Edits to a minibinder against a bacterial VOC family protein

Target sequence: MEEMSHQEQTVRPGVYLHHVHMVTHDMERTCGFYIEHFGGKIVFDDLIDGDRNVFMVVGKGRLHFFESRKSPPPERNAFHHLGMMVEDLDDFVGRLRRSGVAVSEIVRTPGGGFAMTSGPDNVKIELFEVRDPVARRNFVDE

Starting binder sequence: MKYDLDDPDELELAFEELMMKVYAEKGGKASYEDMLELLEDFYEENGFEPTDDSYADFEATFQMLKFHFVYLR

The target is a bacterial VOC family protein. The third helix of the 73-residue binder lies across its strands, reaching target residues F55, F66, F114 and E126, while the first helix runs past target S104, V107 and K124. All structures and effects on binding are computed predictions, not measurements. Each step edits the parent sequence, the best binder up to that point.

Step 1 changes E to L at position 12, E to K at position 16 and A to G at position 24. Both glutamates form salt bridges with target K124, and the alanine grazes target V107. This binder is predicted to bind more weakly than the parent sequence. It has no reliable pose, so its contacts are unknown. Removing both acids and putting a positive charge near K124 is a plausible cause.

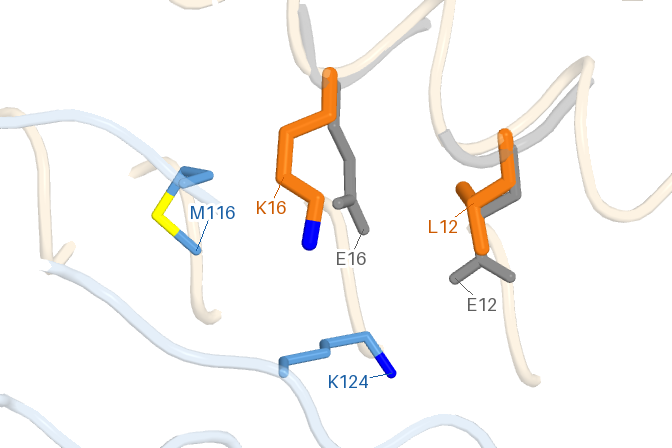
E to L at position 12 and E to K at position 16 near target M116 and K124, with old side chains gray, new ones orange and target residues blue. Throughout, dashed lines are the polar contacts of just the one model drawn; only those that persist from model to model count as bonds in the text.

Step 2 changes E to R at position 12, A to H at position 56 and T to V at position 61. The old residues respectively pair with target K124, rest on target R76 and brush target H80. The computed effect is unfavorable for binding. Again no dependable pose emerges. Arginine may repel K124, or histidine may crowd R76.

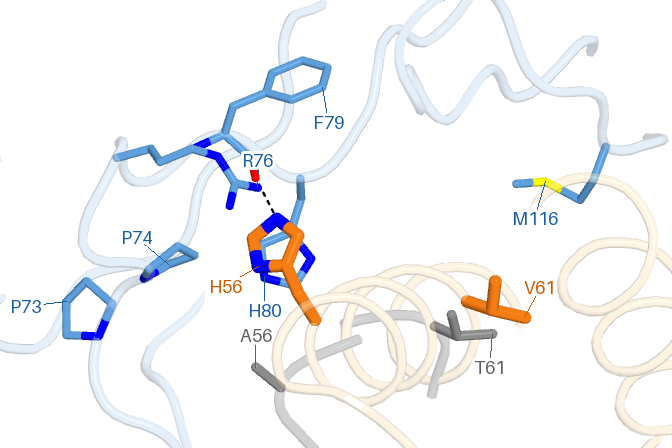
A to H at position 56 and T to V at position 61 near target P73, R76 and H80.

Step 3 changes E to K at position 17 and D to E at position 52. E17 lies on target S104 and hydrogen bonds to the backbone of target E105, close to its like charge. D52 grazes target P73. Predicted binding after these edits is about the same, and the parent sequence stays. K17 finds no steady partner, while E52 rests on P73. Relief from repulsion may offset the lost hydrogen bond.

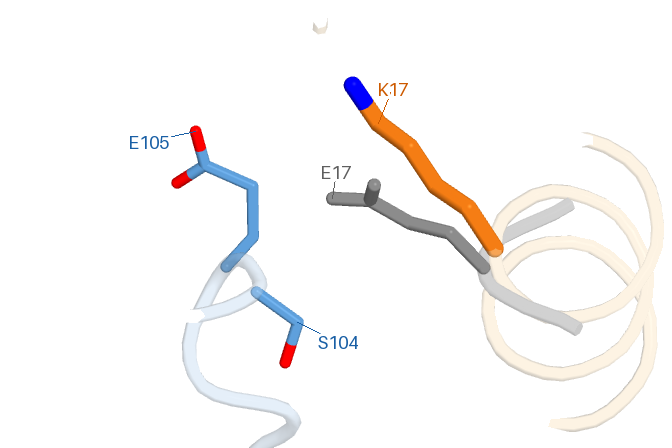
E to K at position 17 near target S104 and E105.

Step 4 changes M to V at position 1, D to S at position 57 and F to H at position 62. M1 touches target A102, D57 forms a salt bridge with target R76, and F62 skims target D51 and R69. Under these edits, modelled affinity goes down. The pose is uncertain, but losing the acid opposite R76 is one possible reason.

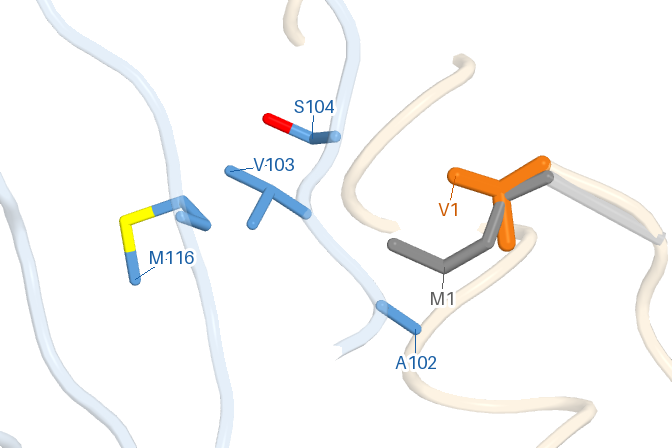
M to V at position 1 near target A102, V103 and S104.

Step 5 changes E to R at position 12, E to Y at position 59 and Q to W at position 63. E12 pairs with target K124. E59 and Q63 flank target F66, the first hydrogen bonding to target S68 and the R69 backbone, the second to target D51 and N53. The predicted effect is detrimental. No convincing pose forms. Large rings may fit this polar network poorly, although R12 is also suspect.

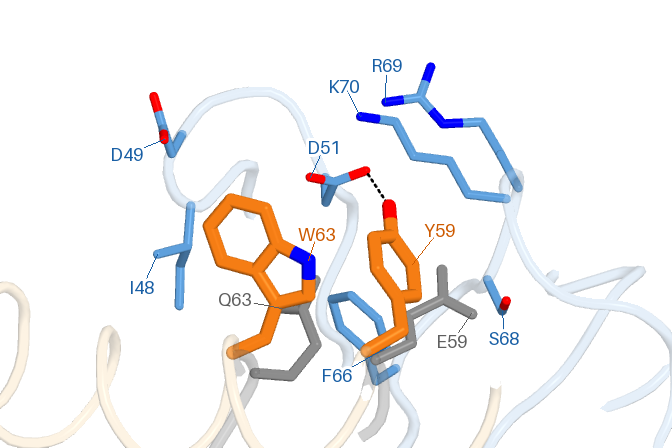
E to Y at position 59 and Q to W at position 63 near target D51, F66, S68 and R69.

Step 6 changes Y to F at position 32, A to G at position 60 and Y to F at position 71. Y32 rests on target R69, A60 on target F66 and H80, and Y71 among target F44, I48, F55 and F139. The variant's predicted affinity rises, and it becomes the parent sequence. F32 shifts to target K70, G60 has only faint contact, and F71 keeps the same neighbors. Binder E10 and L13 also reach target A102, and binder K2 pairs with target E105. The hydrophobic pocket may prefer a ring without a hydroxyl, but the edits are not tested separately.

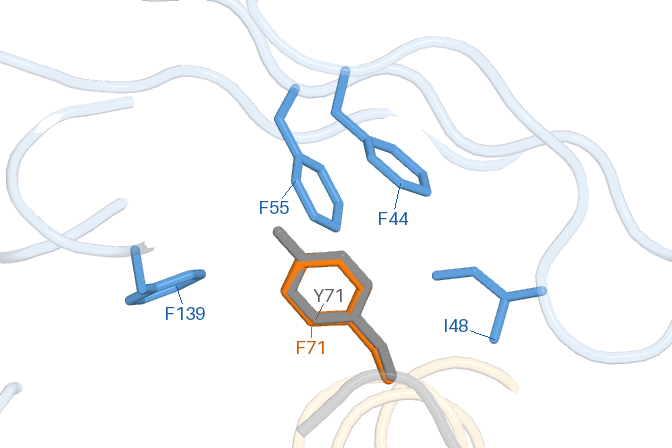
Y to F at position 71 among target F44, I48, F55 and F139.

Step 7 changes E to L at position 17, Y to H at position 55 and K to N at position 66. E17 bonds to the target E105 backbone, and Y55 brushes target S71 and P72. K66 forms a salt bridge with target D51 and hydrogen bonds to the backbone of target I48 and D49. This binder is expected to bind far more weakly than the parent sequence. L17 only grazes target S104, and H55 and N66 have no steady contacts. Asparagine, short and uncharged, probably cannot replace lysine in that acidic loop.

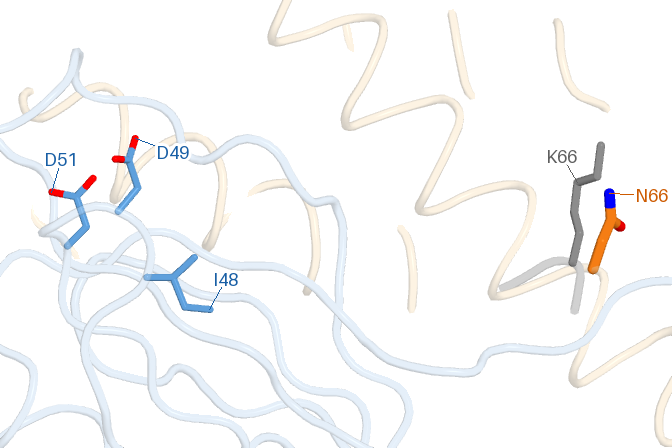
K to N at position 66 near target I48, D49 and D51.

Step 8 changes E to D at position 16 and F to I at position 67. E16 pairs with target K124, and F67 lies against target F55 and F139. The computed effect is favorable, and both edits are carried forward. D16 and I67 keep those partners, while binder M20 adds target A115 and binder K21 forms a salt bridge with target E105. Smaller side chains of similar chemistry may let the helices seat better.

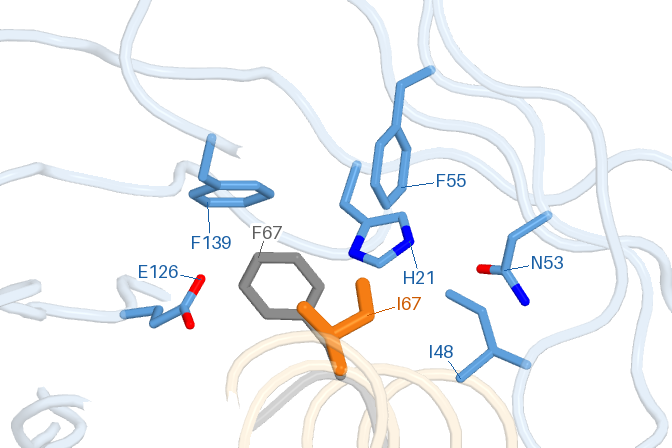
F to I at position 67 near target I48, F55 and F139.

Step 9 changes D to I at position 9 and L to E at position 36. D9 rests on target N122, and L36 has no steady target contact. Predicted binding after these edits is much weaker. I9 still touches N122 and E36 pairs with target K70, but binder L13 loses target V103 and T117, and binder M20 loses target A115. A branched hydrophobic residue beside polar N122 may displace the first helix.

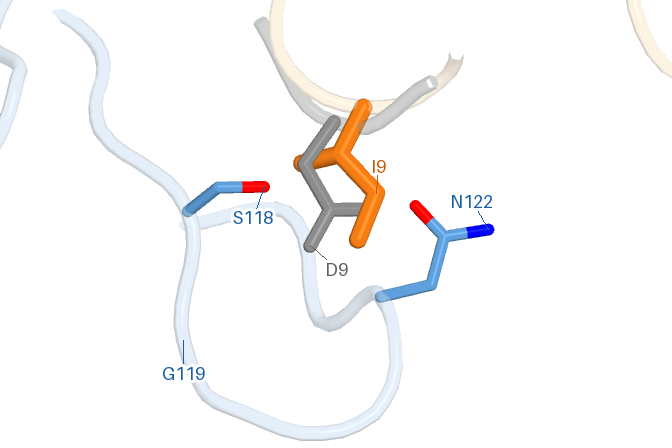
D to I at position 9 near target S118, G119 and N122.

Step 10 changes E to Q at position 12, L to Q at position 13 and H to N at position 68. E12 pairs with target K124, and L13 sits on target A102, V103, M116 and T117. H68 lies against target F114 and F128 and hydrogen bonds to target E126. Under these edits, modelled affinity falls. Q12 loses the salt bridge, Q13 leaves its patch to bond with target N122, and N68 keeps F114 and E126 but loses F128. Reduced nonpolar packing is a likely contributor.

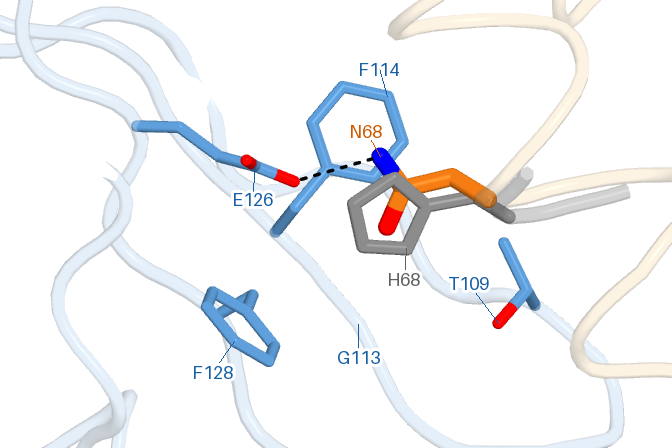
H to N at position 68 near target F114, E126 and F128.

Step 11 changes D to I at position 9 and V to Y at position 70. D9 touches target N122, and V70 touches target I48 and D49. The predicted effect is strongly detrimental. I9 stays on N122, Y70 trades D49 for target F44, and binder D53 loses its salt bridge with target R76. The bulky ring may shift the third helix, though I9, shared with step 9, is also implicated.

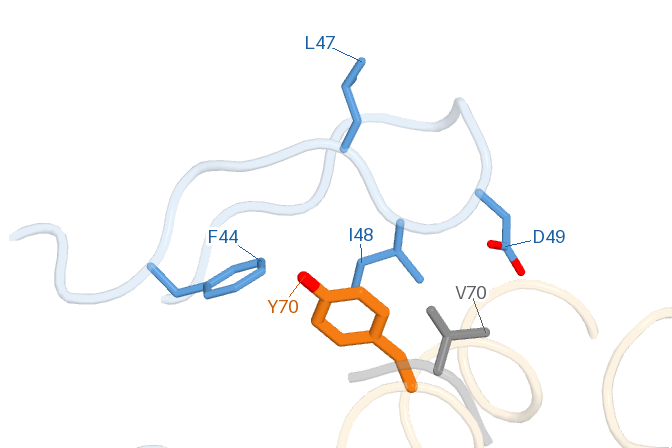
V to Y at position 70 near target F44, I48 and D49.

Step 12 changes E to K at position 59 and K to T at position 66. E59 hydrogen bonds to target S68, and K66 engages target I48, D49 and D51. The variant's predicted affinity sinks below that of the parent sequence. K59 touches target F66 and S68 without the hydrogen bond, and T66 retains only contact with D49. As in step 7, this suggests that position 66 needs lysine's reach and charge.

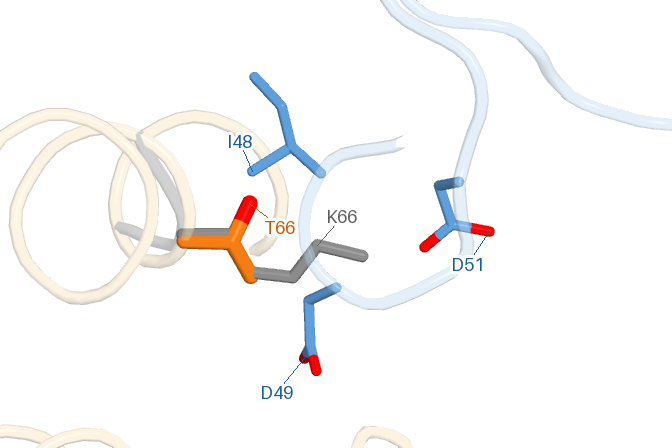
K to T at position 66 near target I48, D49 and D51.

Step 13 changes L to Q at position 13, L to E at position 36 and V to Y at position 70. L13 covers the patch around target V103 and M116, L36 has no steady partner, and V70 touches target I48 and D49. This binder is expected to bind more weakly. Q13 turns to hydrogen bond with target S118 and N122, E36 pairs with target K70, and Y70 keeps only I48. As in step 10, glutamine's new bonding seems not to repay the lost packing.

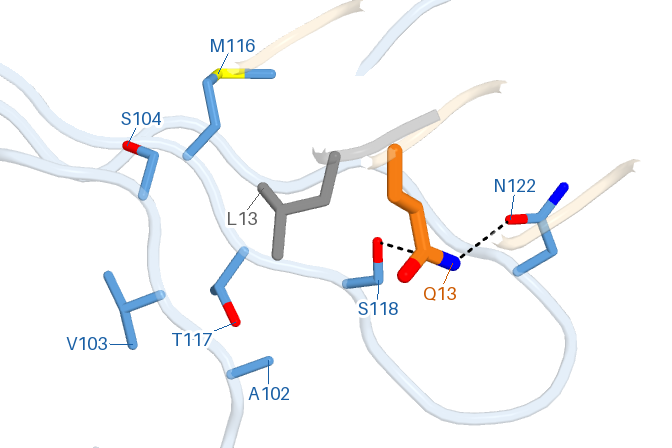
L to Q at position 13 near target V103, M116, S118 and N122.

Step 14 changes K to D at position 2 and E to Q at position 12. K2 bonds to the target V103 backbone near the like charge of target R97, and E12 pairs with target K124. The computed effect is roughly neutral, and neither edit is kept. D2 has no steady contact, and Q12 only brushes K124. The salt bridge from position 12 appears dispensable here, perhaps because binder D16 also serves K124.

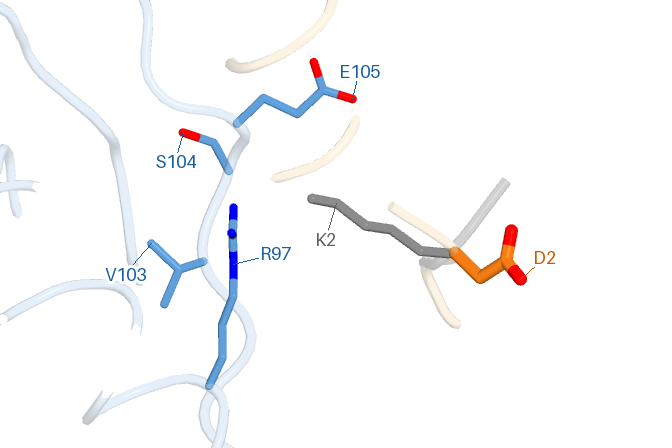
K to D at position 2 near target R97, V103 and E105.

Step 15 changes E to L at position 17, D to S at position 52 and F to L at position 71. E17 bonds to the target E105 backbone, D52 touches target P73, and F71 occupies the pocket of target F44, I48, F55 and F139. Predicted binding after these edits is far weaker. L17 touches only target S104, S52 moves to target P72, and L71 trades F139 for target N138. Binder L13 also slips off target A102, V103 and M116. The lost ring may matter, as may L17, shared with step 7. Since step 3 tolerates lysine at position 17, the missing hydrogen bond alone is an unlikely explanation.

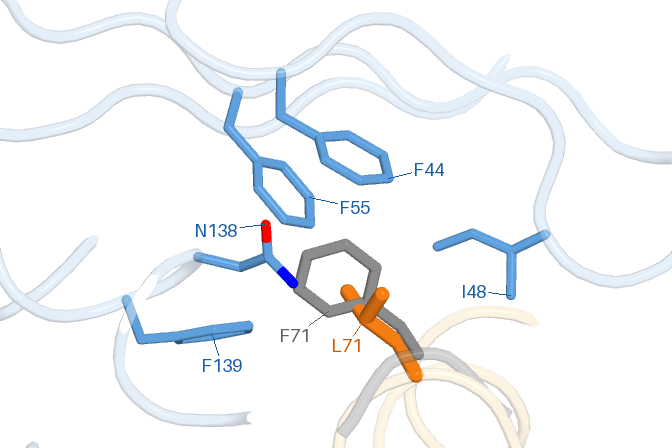
F to L at position 71 among target F44, I48, F55, N138 and F139.

Step 16 changes M to A at position 19, L to E at position 36 and L to G at position 72. Only L72 has a steady target contact, with F139. Under these edits, modelled affinity holds about steady, and the parent sequence is retained. None of the new residues makes a lasting contact, so these positions appear peripheral. The tolerance of E36 here points further to I9 as the problem in step 9.

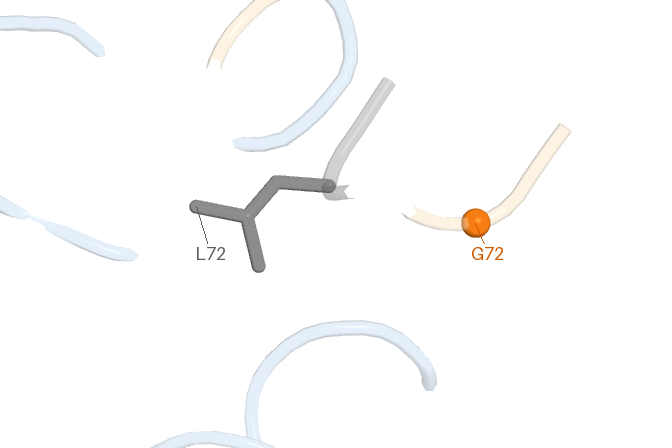
L to G at position 72, with the old binder laid onto the new pose and no target residue near enough to draw.

The best binder overall is that of step 8, carrying F32, G60 and F71 from step 6 together with D16 and I67. It has a confidently modelled interface and is predicted to bind far better than the starting binder.

Final binder sequence: MKYDLDDPDELELAFDELMMKVYAEKGGKASFEDMLELLEDFYEENGFEPTDDSYADFEGTFQMLKIHFVFLR

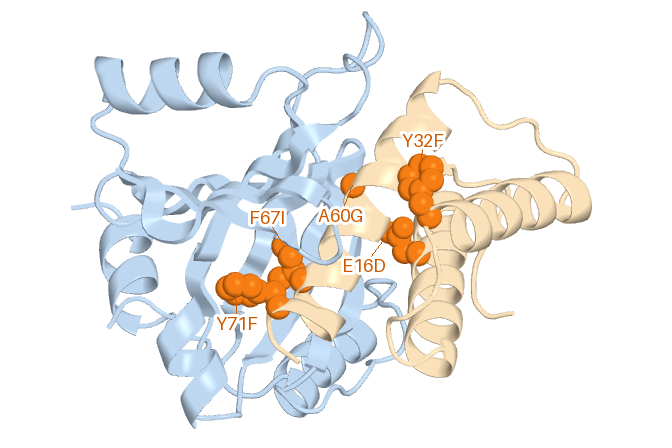
The final complex, with the target pale blue, the binder pale orange and side chains that differ from the start as orange spheres.

The predictions favor a third helix with a hydrophobic face, subject to the limit that every step combines edits. Binder I67 and F71 meet target F55 and F139, and H68 packs against target F114 and F128 while bonding to target E126. Binder M20, M64, L65 and F69 also cover target F114, though no step tests them. On the first helix, leucine at position 13 suits the patch at target V103 and M116.

Around this core, the favored binder places K66 against target D51, E59 and Q63 within hydrogen bonding reach of target S68 and N53, and acids at positions 16, 53 and 57 opposite target K124 and R76. Positions 2, 19, 36 and 72 appear permissive. The predictions argue against hydrophobic residues at positions 9 and 17, glutamine at 13, short neutral residues at 66 and tyrosine at 70, and less firmly against arginine at 12, large rings at 59 and 63, and loss of the ring at 68 or 71.